# Shaping a minibinder against an archaeal ArsR regulator

The target is an ArsR family transcriptional regulator, or possibly one domain of it, from Candidatus Aenigmatarchaeota archaeon: MKPNEYLDEISYLFASSLSRKILIAIDILSFTTPTVIAKIIKTSPSNVSTKLIKLREKGLVVCLTPERKKGRIYGLTKKGEYVIKFFDGYKAELNLNRELFEIKYVGSKIKRL

The starting design is a 92-residue minibinder: SPESAAIVAESKKYIAIIKKILAQIPEKGLAVEVLELLVKMLEDILANPGGNDDDDDDDDDSYDDNPGGLTEKELKLILAILERILKIAEKL

Predicted structure:
């Protein structure tokens, strides 16, 4: 992939710590809900849901249950997976919580959905 | 549909097994708390597939045949997620 292909998305993520944390939380679990994301990053579910709208507009996340009004399941798009690995902050946030790193590590050994 | 009901039944079996495994972990760290919450959220989705439930009704007719409002594709997704959570829980 070209290094500058997703410059707008990368710039947005530099400017939004909350948006980076949301993407990392989804990446850790592969599939999750706003309530669980909020638990991981210590914010409100409504705050997460507001940011998910923007992240979805930028093509970084996908809602896998679009017809639901509550308990929507989100995953990263292929673009979202690529963009989040660009940030060194990903490693720092994993080091802040070793137990979440174990979820990600174990999950990476399991056949993808 | 019969196929959707089978997927829901299998999902409930995974939920029960996962809850038992997680309950046996002696130190309830953030990883266990997060997985328990995710399982709870998936359980709630299966119990109220329309997602519009503010009701405190004891009448549970929507449970009997299909979890209306979830497609078969979405039910298969939930089952696959639960299977993944089980494998993670077994390694914690």

The binder's second helix lies along target Thr35, Val36, Lys39 and Ile40, while its third meets target Phe31, Leu64, Ile73 and residues near the C-terminus. Between these helices runs an aspartate-rich loop, whose beginning hydrogen-bonds to target Arg68. All structures and binding effects here are a model's predictions, not measurements. Each mutant is made from the incumbent, the best binder so far, and compared with it.

## Contacts along both helices

What does A31G/P49A/R84K do? Binder Ala31 rests against target Glu99 and Ile103, the Pro49 backbone hydrogen-bonds to target Arg68, and Arg84 bonds to target Ser30 and the Gly107 backbone.

The mutant ranks lower. Gly31 makes only a backbone bond to Glu99, and binder Asn48 and Ala49 both let go of Arg68. Lys84 keeps the bond to Ser30 but loses the one to Gly107. Any of these losses could be responsible.

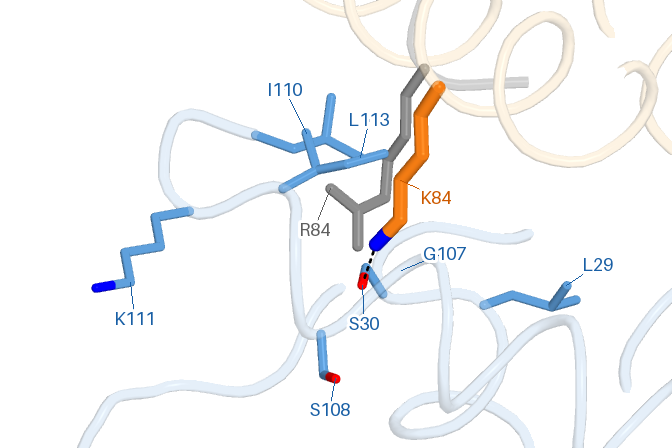
R84K near target Ser30, Gly107 and Ile110, with the old side chain gray, the new one orange and target residues blue. Throughout, dashed lines are the polar contacts of just the one model drawn; some don't hold up in repeat predictions, and the text doesn't count them.

How does L37K/I81Q fare, given that binder Leu37 covers target Thr35, Val36 and Lys39, and Ile81 meets target Phe31 and Ile73?

Computed binding goes down sharply, and the binder has no reliable placement. Both mutations put polar groups against largely nonpolar surfaces, a plausible cause, though the pair cannot show which matters more.

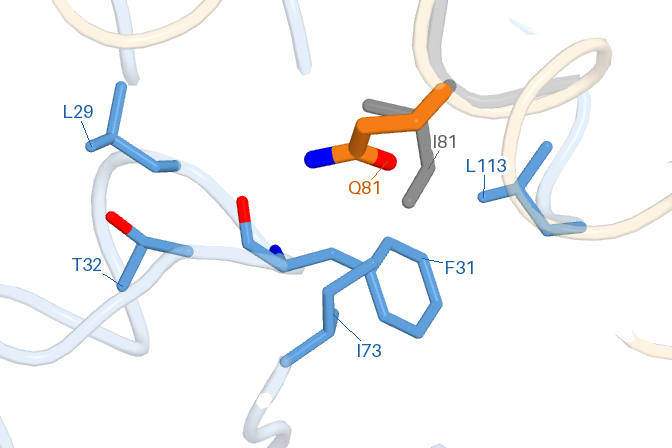
I81Q laid onto the earlier pose, near target Phe31 and Ile73.

What about D56A, which removes a charge from a binder loop residue with no lasting target contact?

The ranking is essentially unchanged, and the incumbent stays. Ala56 is just as detached, so this charge probably contributes little.

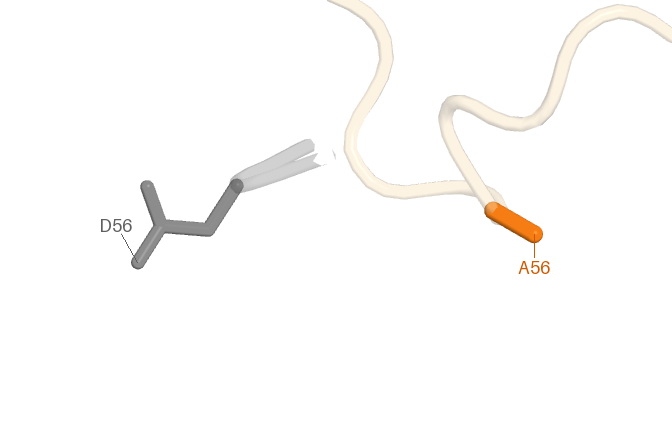
D56A, with no target residue close enough to draw.

What does L37K do alone, replacing the binder leucine over target Thr35, Val36 and Lys39?

It is predicted to weaken binding greatly, again leaving the pose uncertain. Lysine probably covers this patch poorly and brings a positive charge close to target Lys39. This mutation could account for the earlier pair's result, so the effect of I81Q remains unknown.

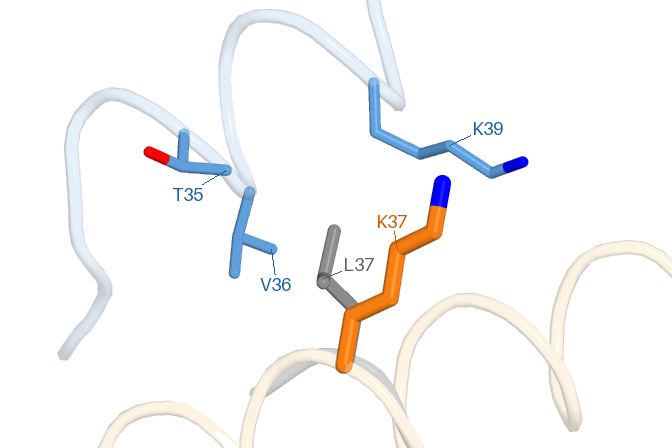
L37K laid onto the earlier pose, beside target Thr35, Val36 and Lys39.

How does I45S/A80W/K87W compare? Binder Ile45 sits against target Arg68, Gly71 and Ile73, Ala80 grazes target Leu113, and Lys87 leans on target Ile110.

It ranks far lower, with no dependable pose. Serine may give up nonpolar contact and the tryptophans may crowd the interface, but these effects cannot be separated.

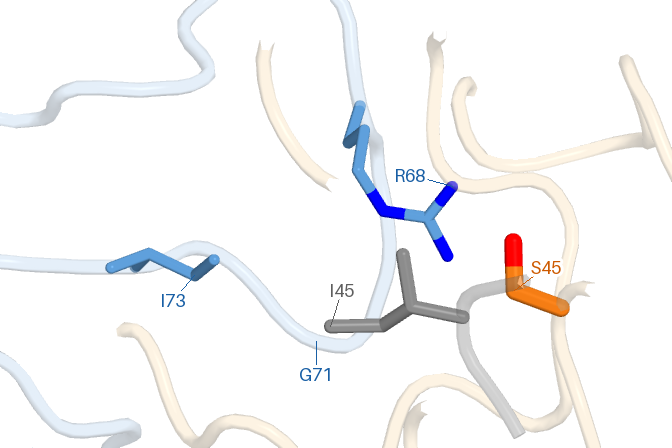
I45S laid onto the earlier pose, near target Arg68, Gly71 and Ile73.

## The loops and the C-terminal patch

What follows from G29P/D53G, where binder Gly29 only brushes target Glu99 and Asp53 only brushes target Lys70?

Computed binding goes up, and this mutant becomes the incumbent. Neither new residue holds a steady contact. Binder Leu30 trades target Asn97 for Leu96, while Ala31 loses target Glu99 and Arg84 loses its bond to target Gly107. Proline may stiffen the entrance to the second helix, but the contacts do not explain the gain or assign it to either mutation.

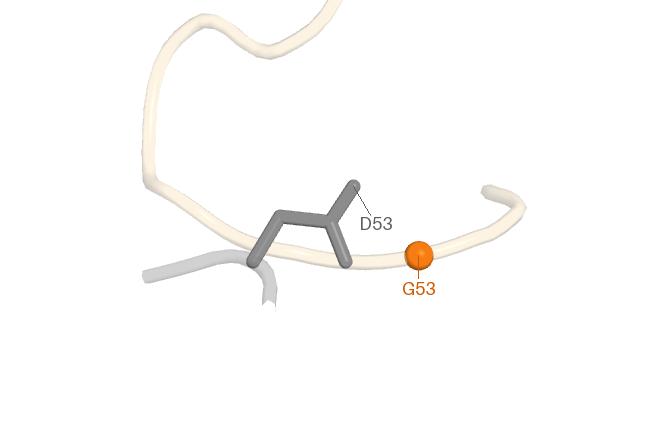
D53G, with no target residue near enough to show.

What happens with A31L, now that binder Ala31 rests on target Phe101?

The mutant ranks much lower. Leu31 meets target Ile103 instead, and binder Leu30 loses target Leu96. The larger side chain probably disturbs a close fit that alanine allows.

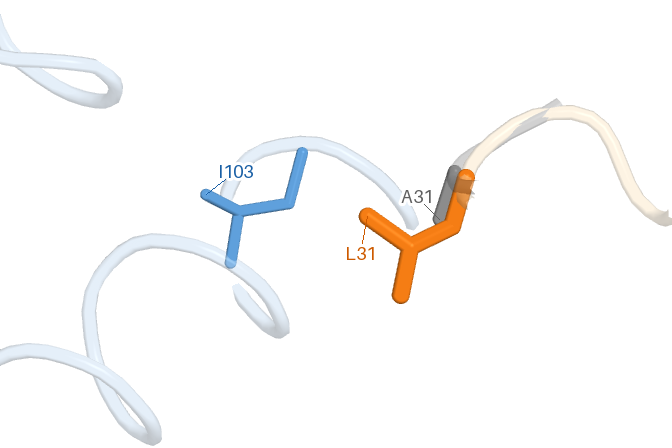
A31L beside target Ile103.

And K87L, at a binder lysine that now lies against target Ile103?

This mutation is predicted to strengthen binding and is carried forward. Leu87 only skims target Val106, so added contact does not explain the result. Leucine favors a helix and may suit these nonpolar surroundings better than a charged residue.

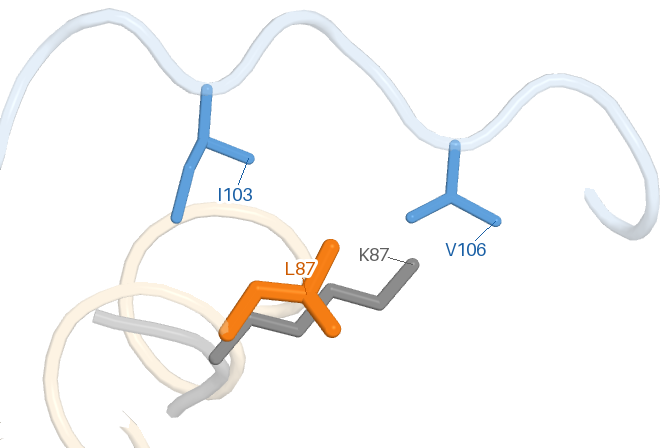
K87L near target Ile103 and Val106.

## The second helix and its neighbors

How does V34H/G50E/L92E fare? Binder Val34 nestles against target Leu29 and Ile40, Gly50 lightly touches target Arg68, and Leu92 meets target Leu100.

Computed binding falls steeply, and no pose is convincing. Histidine and glutamate at 34 and 92 plausibly spoil hydrophobic contacts, though losing glycine's flexibility could also matter.

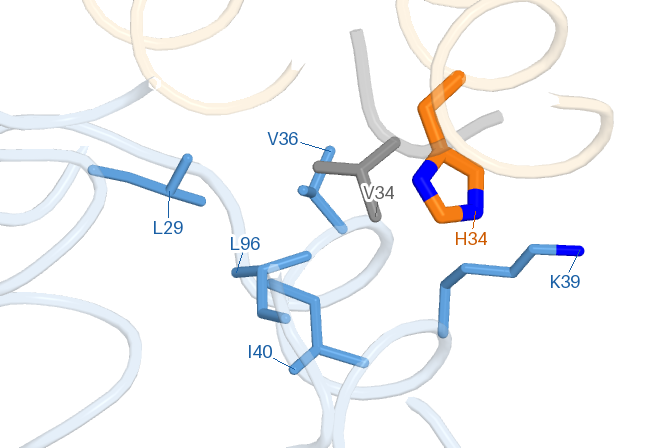
V34H laid onto the earlier pose, near target Leu29, Val36 and Ile40.

What does I45F/A80R/I81F do? Binder Ile45 contacts target Gly71 and Ile73, Ile81 contacts target Phe31 and Ile73, and Ala80 has no steady partner.

It ranks far lower. The phenylalanines keep those partners, Phe45 also reaches target Arg68, and Arg80 grazes target Arg112 and Leu113. However, the binder shifts: Leu37 and Met41 lose target Thr35, and Glu74 loses target Thr65. The combined bulk may push the helices out of place.

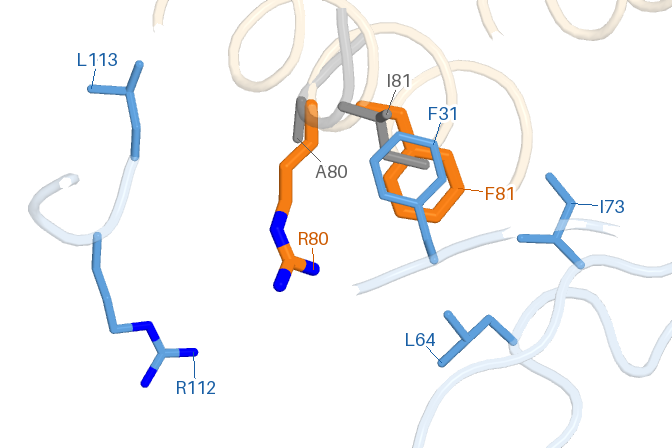
I81F and A80R near target Phe31, Ile73, Arg112 and Leu113.

What about I45M/E74R, with binder Ile45 on target Gly71 and Ile73, and Glu74 on target Thr65?

The pair is predicted to weaken binding substantially. Both new residues keep the same partners, so the contacts offer no explanation. Methionine may fit less snugly than branched isoleucine, or arginine may be unwelcome near the target's basic loop around Arg68.

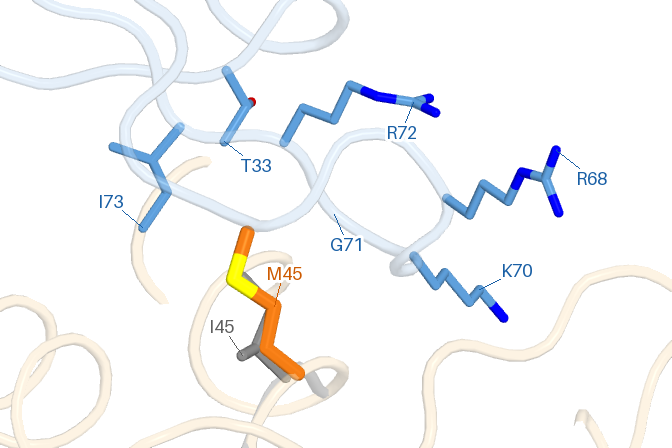
I45M near target Arg68, Gly71 and Ile73.

How does M41D/N52D/D55G compare? Binder Met41 lies against target Thr35, whereas Asn52 and Asp55 make no persistent contact.

It ranks higher and takes over as the incumbent. Asp41 hydrogen-bonds to target Thr33, Asp52 brushes target Lys70, and Gly55 stays detached. Binder Ile81 also gains target Tyr105. A short carboxylate pairing with a threonine is an attractive explanation, but the loop mutations may share the credit.

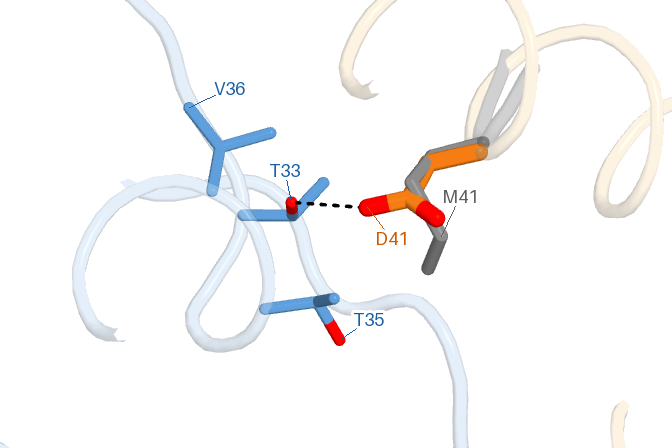
M41D beside target Thr33, Thr35 and Val36.

What comes of L37F/R84Q? Binder Leu37 still covers target Thr35, Val36 and Lys39. Arg84 now hydrogen-bonds to target Tyr105 and to the backbone of target Ile28, Leu29, Phe101 and Ile103.

Computed binding goes down by a wide margin. The pose shifts, Phe37 retains only Lys39, and Gln84 exchanges the whole network for contact with target Leu113. Glutamine lacks arginine's reach and charge, and a rigid ring may fit worse than leucine, so either could be the cause.

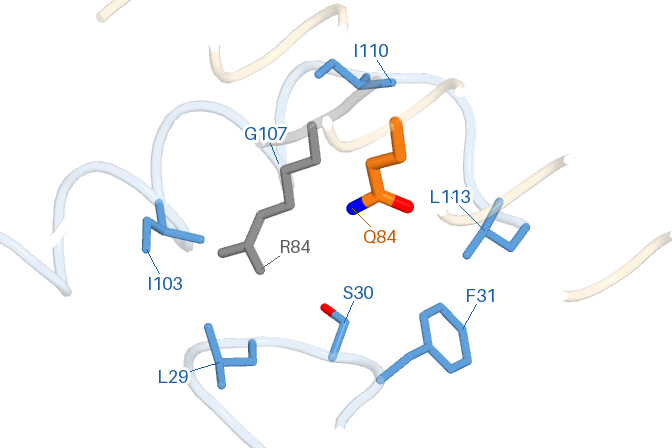
R84Q near target Leu29, Ile103 and Leu113.

What does L30F/A80V/E83L change? Binder Leu30 touches target Lys39 and Leu96, Ala80 touches target Ile110, and Glu83 has no regular partner.

The ranking holds about level, so the incumbent remains. In a shifted pose, Phe30 meets target Lys39, Ile40 and Leu100, Val80 meets target Leu113, and Leu83 stays free. Binder Ala31 and Leu35 swap target Phe101 for Ile103. The gains and losses may simply cancel.

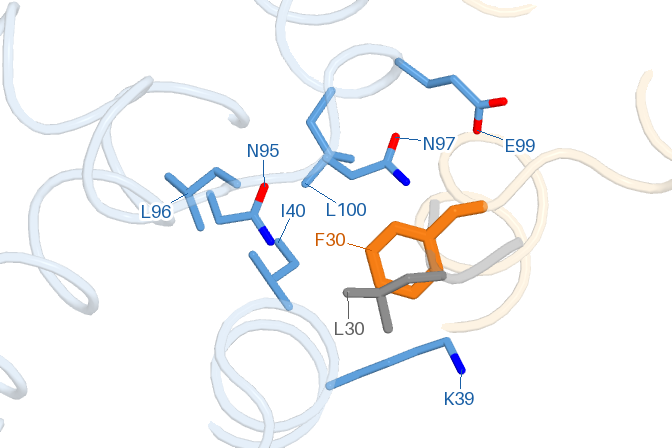
L30F near target Lys39, Ile40, Leu96 and Leu100.

## The nonpolar patches and the periphery

How does L38T/L77V fare, when binder Leu38 rests on target Val36 and Leu77 spans target Phe31, Leu64 and Ile73?

It is predicted to weaken binding. Thr38 hardly reaches Val36 and Val77 loses Ile73, although binder Ile78 picks that residue up. Binder Ile81 also loses target Tyr105. Shorter, beta-branched side chains probably fill these spaces less well and are less suited to a helix.

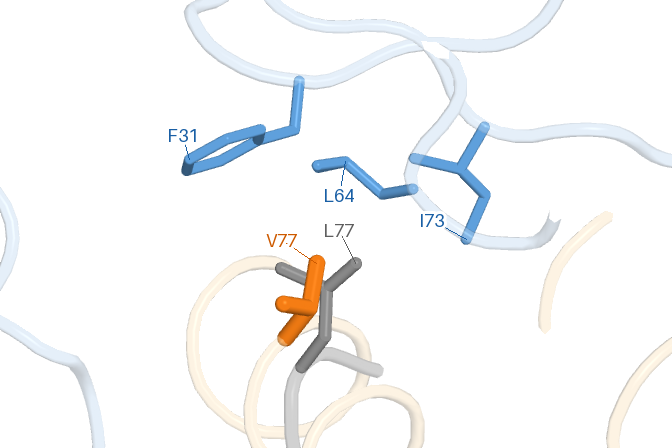
L77V near target Phe31, Leu64 and Ile73.

What about D57Y, at a binder loop position with no stable target contact?

Computed binding scarcely moves, and the mutation is not kept. Tyr57 reaches target Lys69, while binder Ile81 loses target Tyr105. A new contact from a presumably flexible loop may be worth little.

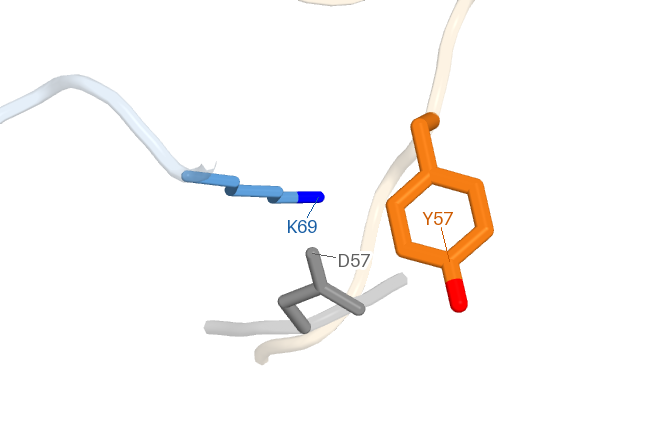
D57Y beside target Lys69.

What does E83Q do to a binder glutamate that has no steady target partner?

The mutant ranks about the same, leaving the incumbent in place. Gln83 just reaches target Ile110, and binder Ile81 again loses target Tyr105. As with leucine here, the result suggests that this charge is dispensable.

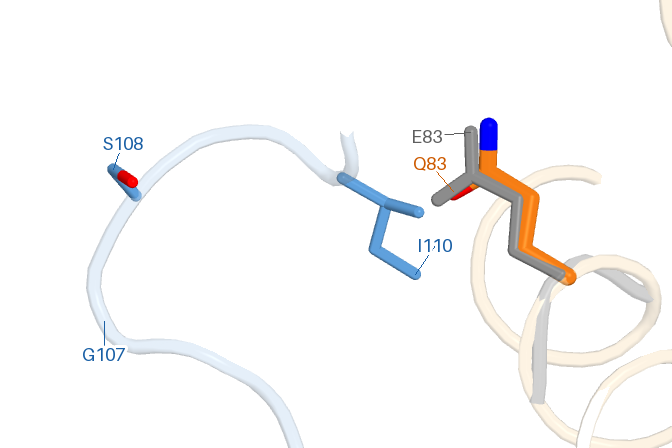
E83Q near target Gly107, Ser108 and Ile110.

## What the target wants

The best design carries G29P/M41D/N52D/D53G/D55G/K87L. It ranks far higher than the start, and its interface is confidently predicted: SPESAAIVAESKKYIAIIKKILAQIPEKPLAVEVLELLVKDLEDILANPGGDGDGDDDDDDSYDDNPGGLTEKELKLILAILERILLIAEKL

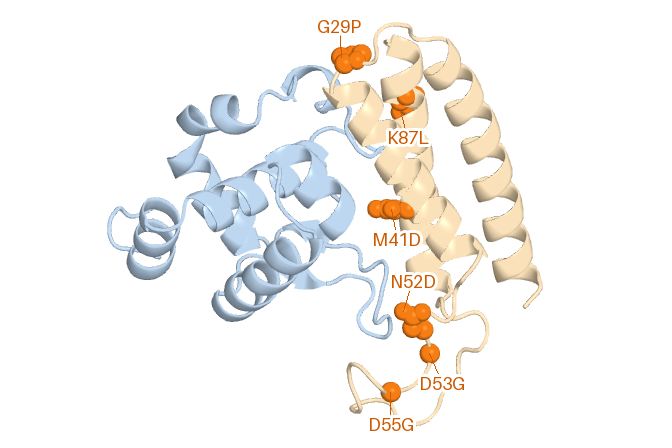
The final complex, with the target pale blue, the binder pale orange and side chains that differ from the start as orange spheres.

The predictions favor well-fitted aliphatic side chains at the center of the interface. The clearest evidence is for binder Leu37 over target Thr35, Val36 and Lys39, for a small Ala31 against target Phe101, and for leucine over lysine at 87, beside target Ile103 in the final model.

Combined mutants give less direct support for binder Val34 and Leu38 against target Leu29, Val36 and Ile40, and for Ile45, Leu77 and Ile81 around target Phe31 and Ile73. They also favor keeping binder Arg84 for its hydrogen bonds to the target backbone, Asp41 by target Thr33, and Pro29 ahead of the second helix. Binder positions 56, 57 and 83 appear tolerant.

The predictions argue against lysine at 37 and added bulk at 31. More tentatively, they disfavor polar residues on the hydrophobic patches, shortening the interface leucines, and introducing several large side chains at once.